# Designing a minibinder against RelE

An isoleucine on a strand of the bacterial addiction module toxin RelE sits where a strand and a helix of a 76-residue minibinder both meet the target. Every structure and binding outcome described here comes from computational prediction, and none has been measured.

The RelE sequence: MSKPAPVSVIETPEFLAATRRMMTDEERGLLVDYLAYNPVAGDLIPGTGGVRKLRWGLDGRGKRGGARVVYFYHSEAMPLFALTVYAKSERADLSQADRNDFRRLTAMLADAYTKGSKR

The starting binder: SEEDELRALLARFRVRVVAGGRTASYRVVLFRRRDGSYLAIAIDENGRERIFEFPADMSPLEAIFEMIEELRRLLQ

The two are predicted to dock like this:
Amino acid sequence: MSKPAPVSVIETPEFLAATRRMMTDEERGLLVDYLAYNPVAGDLIPGTGGVRKLRWGLDGRGKRGGARVVYFYHSEAMPLFALTVYAKSERADLSQADRNDFRRLTAMLADAYTKGSKR
Amino acid sequence: SEEDELRALLARFRVRVVAGGRTASYRVVLFRRRDGSYLAIAIDENGRERIFEFPADMSPLEAIFEMIEELRRLLQ
């Protein structure tokens, strides 16, 4: 009865490219559905202006382990942006340049949304 | 044709749109036309195309957000 409404999700070109290397379209659909209903489940990444990282298990993958899903969520009135995904085995944390790029991106997205929503 | 007036592909992405307890997924292509306006084509899972135009004084991000709002209306 009191279930929250899911949010809209934009799957960016980088997210689509990265998921294509790691999962089936069906698995991607499940991930996107999870994000839509659980937009604050991921941990905030410092220095990015609101980008989050979520650990995601890949069913039926055996030794692949989990994925790290990187996304931006500002508020329920704005679409969630699925930005990229990488495998646990890659183990690379986001570089400082990546974090700076994300900070610029999130600032642009929030600003564009604020201008559109004021009237 | 209208395709002959397109200037550049600006973005290609997917969006899962939610409104009124319904969801729909679209593949989206966004073009800038020669006059600076935008053409957005959203293709649903059944291959049905929806075409949107936006004025040149919007940013690409504003056009994307406006398209999503129009798609949300269509779900109602």

That isoleucine is RelE's Ile10, and the binder's Phe13, Val15 and Ile68 gather around it. The binder's first strand pairs with the target's through backbone hydrogen bonds, while its helix lays Leu61 and Phe65 on a largely hydrophobic patch. Each variant is compared with the baseline, the best design so far.

## The helix at RelE's Pro79

Does Phe65Trp cost the binder some of its binding? Yes, predicted binding falls. The binder's Phe65 rests against RelE's Pro79, Phe81, Ala112 and Tyr113. Tryptophan keeps these and adds Met78, while binder Glu62 reaches target Gly116. The added contacts don't explain the loss, though the larger ring may fit less comfortably.

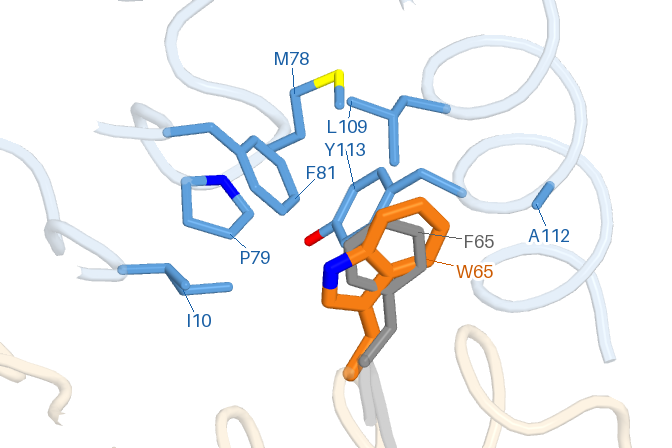
Phe65Trp near RelE's Met78, Pro79, Phe81 and Tyr113, with the old side chain in gray, the new one in orange and target residues in blue. Here and below, any dashes link polar atoms that lie close in one sampled model; some don't hold up in repeat predictions, and the text doesn't count them.

How does Phe65Leu rate as a substitution? Most likely harmful, by the prediction. Leucine still meets RelE's Pro79, Ala112 and Tyr113 but loses Phe81, and binder Glu62 picks up target Ala112. A smaller, branched side chain probably cannot fill the space as a flat ring does.

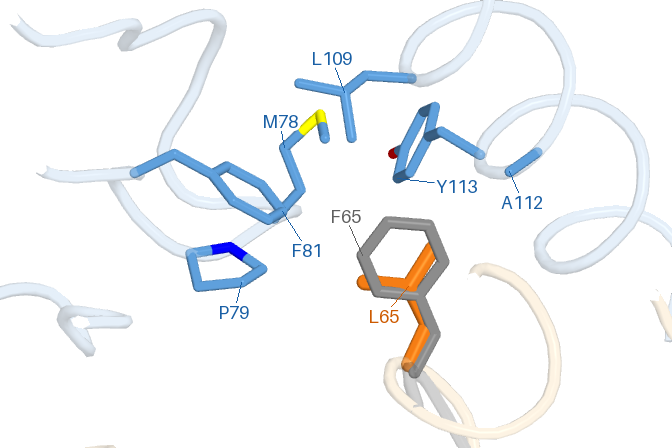
Phe65Leu beside RelE's Pro79, Phe81, Ala112 and Tyr113.

Would Arg14Asp with Phe65Trp tighten or loosen the grip? The pair is predicted to loosen it, and the binder can no longer be placed reliably on RelE. In the baseline, binder Arg14 forms a salt bridge with target Glu11. Since Phe65Trp alone leaves the complex well defined, repulsion between aspartate and Glu11 is a plausible further problem.

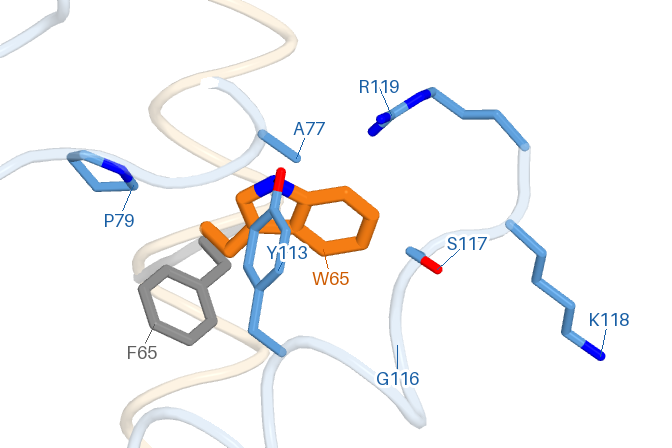
Phe65Trp in the paired variant, with RelE's Pro79, Tyr113, Gly116 and Arg119.

## Along the paired strands

Does Val18Phe weaken binding? No, predicted binding improves greatly. On the binder's first strand, valine touches RelE's Pro6 and Val7 and makes a backbone hydrogen bond to Ser8. Phenylalanine gives up that bond, keeps the packing and extends to Ala36 and Tyr37 on a target helix, probably burying surface that valine cannot reach. Val18Phe joins the baseline.

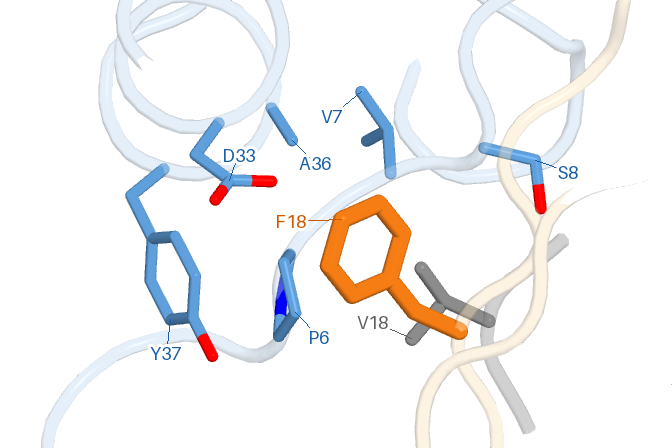
Val18Phe among RelE's Pro6, Val7, Ser8, Ala36 and Tyr37.

How do Phe13Trp and Leu61Pro rate together? Very harmful to modelled binding. Binder position 13 still touches RelE's Ile10, and position 61 still touches its Leu109 and Ala112, so the contacts offer no explanation. Proline can disrupt a helix and tryptophan can crowd its neighbours, but this variant cannot separate the two.

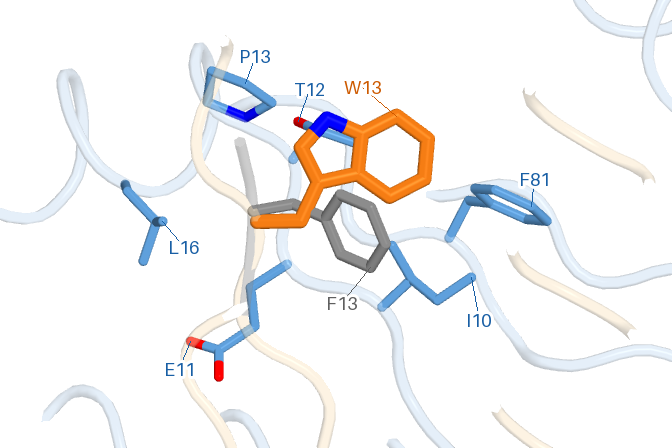
Phe13Trp near RelE's Ile10, Pro13 and Phe81.

Would Val15Trp with Glu62Tyr tighten or loosen the hold? It loosens sharply in the prediction, which finds no dependable bound arrangement. In the baseline, binder Val15 lies against target Ile10, and binder Glu62 against target Gly116. Either bulky replacement might obstruct the approach.

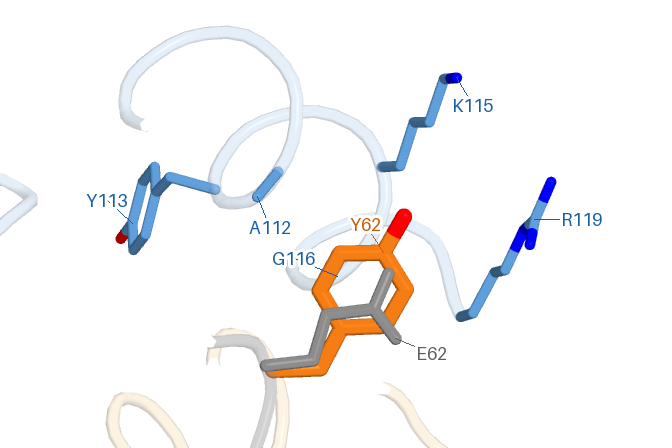
Glu62Tyr with RelE's Ala112, Tyr113, Gly116 and Arg119.

## Where strand and helix flank Ile10

Do Arg14Asn and Phe65Tyr cost any binding? No, predicted binding stays about level, and the baseline stands. Asparagine keeps the backbone hydrogen bond to RelE's Glu11 and the packing with Glu11 and Leu16, while removing a positive charge near its Arg28. Tyrosine retains the ring's contacts, adds target Ala112 and hydrogen-bonds to the backbone of Leu109. Both seem tolerated, although opposing effects could cancel.

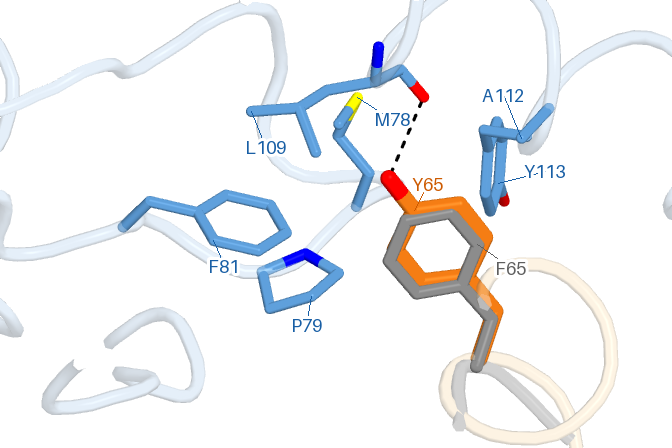
Phe65Tyr beside RelE's Pro79, Phe81, Leu109 and Tyr113.

What is the verdict on Phe13Tyr with Phe65Asp? The pair is expected to do serious harm. Tyrosine stays on RelE's Ile10, but aspartate loses Pro79 and Phe81 and keeps only Tyr113. New contacts elsewhere, including binder Glu2 and Leu6 with target Met108, don't compensate. A charge on a hydrophobic patch is a likely cause, though tyrosine may share the blame.

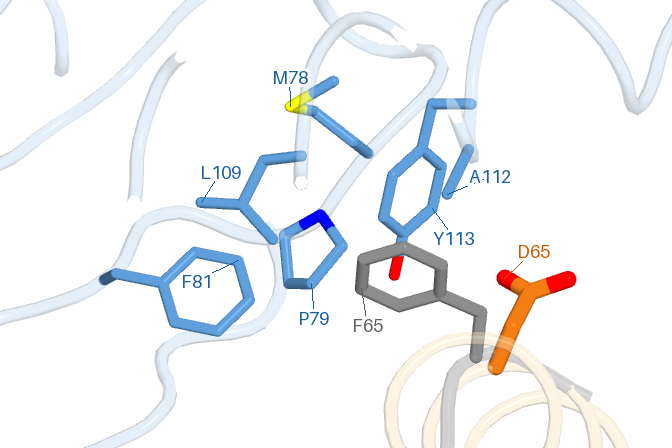
Phe65Asp with RelE's Pro79, Phe81 and Tyr113.

Would Phe13Trp alone tighten or loosen the grip? The modelled grip becomes much looser. Tryptophan keeps RelE's Ile10 and adds Pro13, and the binder's N-terminal residues gain contacts with target Thr12 and Met108. However, binder Val15 comes off Ile10, which suggests that the larger ring shifts the binder away from its central packing.

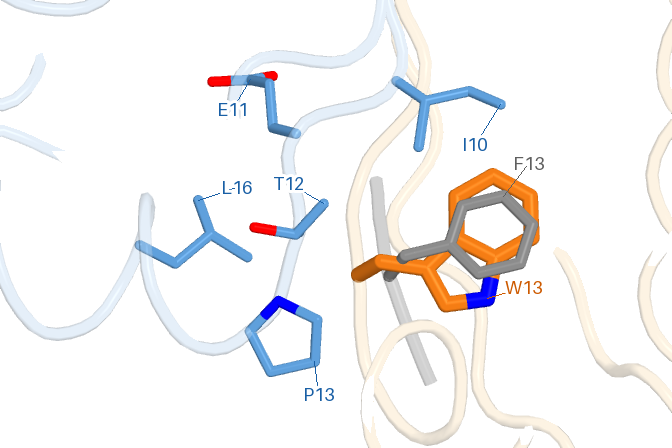
Phe13Trp alone, beside RelE's Ile10, Thr12 and Pro13.

Does Ile64Glu cost binding? Yes, the predicted loss is large. This binder helix residue only grazes RelE's Ile10, and glutamate makes no lasting target contact. So small a change in contacts explains little, but the isoleucine may support the hydrophobic core behind the interface, where a charge would be costly.

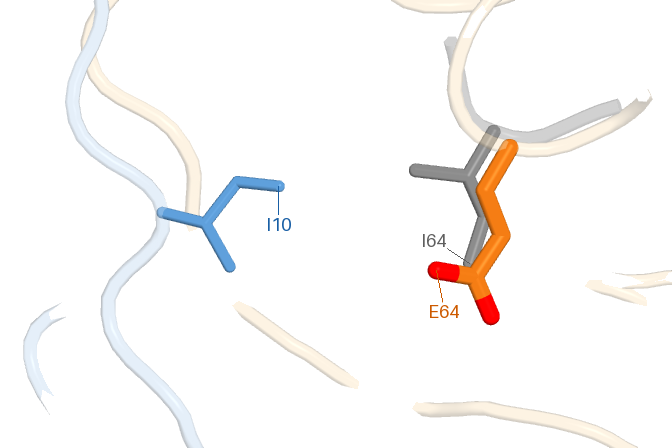
Ile64Glu with RelE's Ile10.

How does Phe13Trp rate when paired with Phe18Met? Strongly harmful, as computed. Tryptophan again reaches RelE's Pro13 while binder Val15 loses Ile10. Methionine restores the backbone hydrogen bond to target Ser8 and keeps Ala36, but loses Tyr37. Phe13Trp is very damaging alone, so methionine's own effect is unclear.

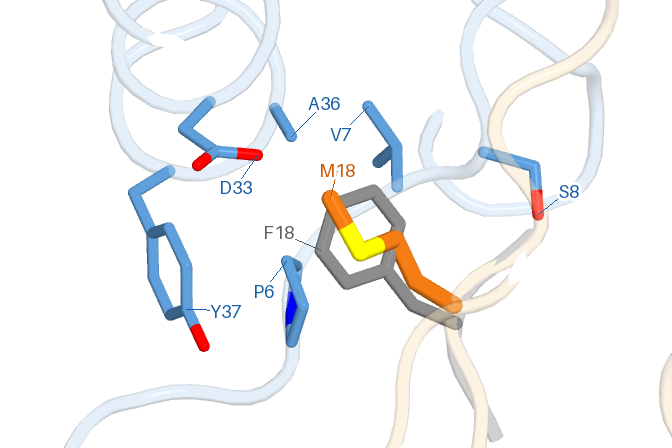
Phe18Met among RelE's Pro6, Ser8, Ala36 and Tyr37.

Would Phe13Leu with Ile64Tyr strengthen or weaken the hold? The predicted hold is far weaker. Leucine touches RelE's Thr12 and Pro13 as well as Ile10, while tyrosine finds no consistent target partner. Contacts also appear elsewhere, including a salt bridge from binder Glu5 to target Arg104. These gains don't account for the loss, and either substitution may disturb the packing around Ile10.

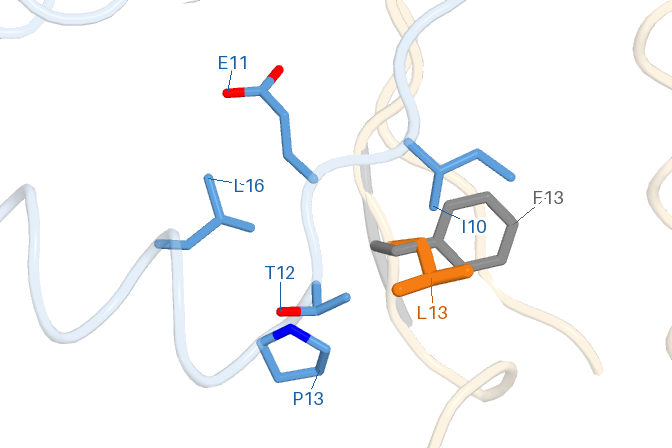
Phe13Leu near RelE's Ile10, Thr12 and Pro13.

## The polar edges

Do Arg16Gly and Arg72Thr give up binding? Yes, a great deal in the prediction. Glycine preserves the backbone hydrogen bond to RelE's Val9 but loses arginine's packing against Val32 and its salt bridge to Asp33. It may also make the strand floppier. Threonine loses only a glancing contact with target Ser8, so position 16 is the likelier cause, though it is not tested alone.

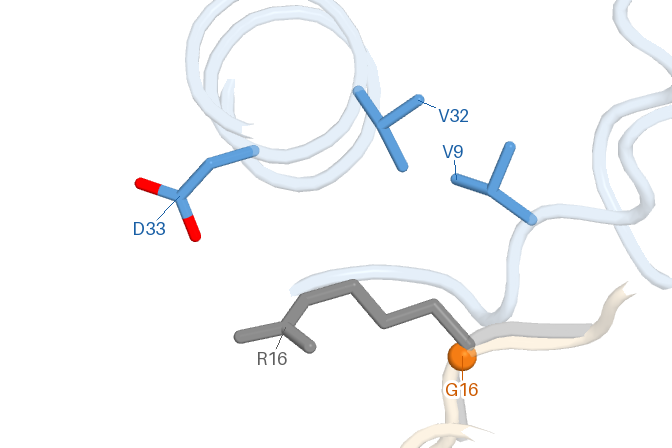
Arg16Gly with RelE's Val9, Val32 and Asp33.

How do Val29Asp and Met58Tyr rate? Most likely beneficial, since predicted binding improves. Neither original residue has a stable contact with RelE. Tyr58, in a binder loop, now leans against target Arg119, and its neighbour Asp57 gains a salt bridge to the same arginine. Asp29, on the binder's second strand, stays out of contact. The loop offers the readier explanation, but the credit belongs to the pair, and both join the baseline.

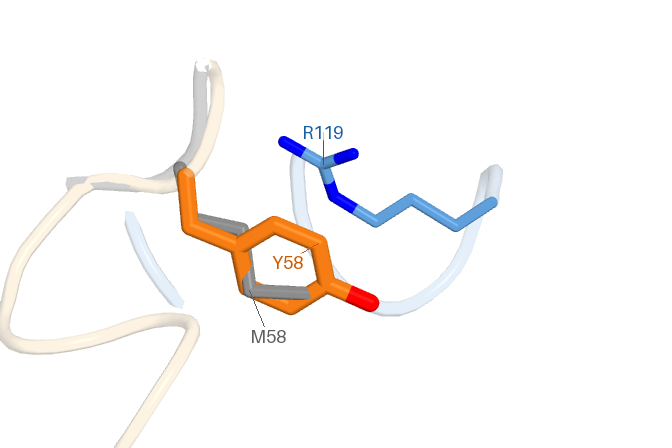
Met58Tyr beside RelE's Arg119.

Would Arg14Phe with Phe65Met tighten or loosen the grip? It is predicted to loosen greatly. Phenylalanine keeps the contacts with RelE's Glu11 and Leu16 and settles against Arg28. Methionine gains target Met78 but loses Phe81 and Ala112, and binder Tyr58 leaves Arg119. Losing Phe81 echoes the leucine and aspartate variants at position 65, though either substitution could contribute here.

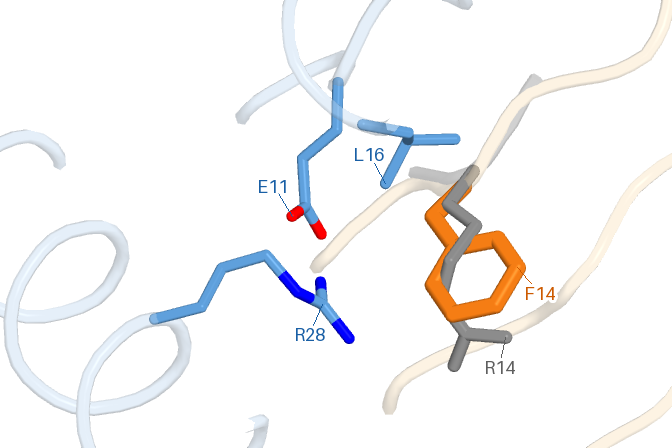
Arg14Phe with RelE's Glu11, Leu16 and Arg28.

Do Arg12Pro and Arg72Glu cost the binder anything? No, computed binding is about the same, and neither is carried forward. Proline brushes RelE's Pro13, as arginine does, and also Leu16. Glutamate turns a faint contact with target Ser8 into a hydrogen bond. Small gains and losses elsewhere may balance: binder Phe18, for example, gains a backbone bond to Ser8 but loses Val7.

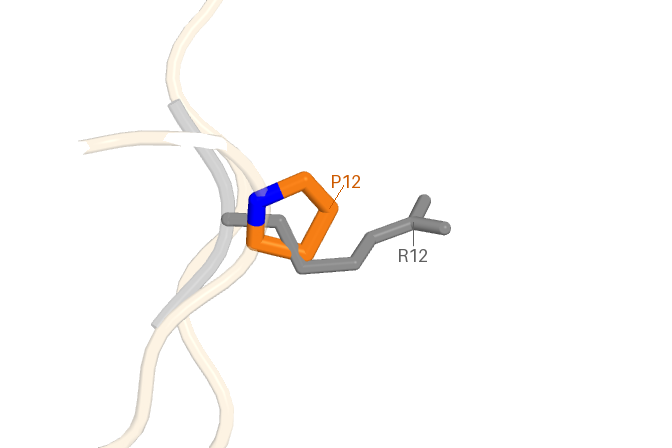
Arg12Pro, with no RelE residue near enough to be drawn.

## What RelE asks of a binder

The best design carries Val18Phe, Val29Asp and Met58Tyr. It is predicted to bind far better than the starting binder, with a confidently modelled interface.

Its sequence: SEEDELRALLARFRVRVFAGGRTASYRVDLFRRRDGSYLAIAIDENGRERIFEFPADYSPLEAIFEMIEELRRLLQ

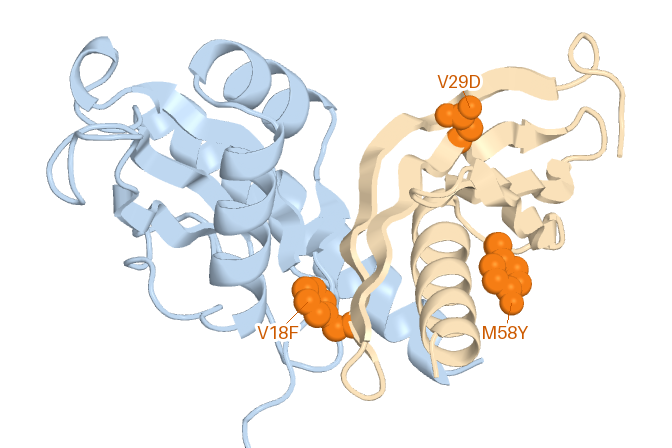
The final complex, with RelE in pale blue, the binder in pale orange and the Val18Phe, Val29Asp and Met58Tyr side chains as orange spheres.

The predictions favor a binder strand whose backbone pairs with RelE's Val9 and Glu11, with binder Phe13, Val15 and Ile68 enclosing target Ile10. Phenylalanine at binder position 18 gives the clearest gain, spanning from target Pro6 to Ala36. Arginine at 16 suits target Asp33, while 14 appears able to do without its charge.

On the binder's helix, they favor hydrophobic residues at 61 and 64, as leucine and isoleucine provide, and phenylalanine or perhaps tyrosine at 65 to reach target Phe81. In the loop, Asp57 and Tyr58 engage target Arg119, an arrangement seen only with Asp29 also present.

They argue against tryptophan at binder position 13, tryptophan or leucine at 65, and glutamate at 64. Paired variants also cast doubt on aspartate at 14 or 65, bulk at 15, glycine at 16 and proline at 61. Across these models, new contacts pay off only when the packing around RelE's Ile10 and Phe81 survives.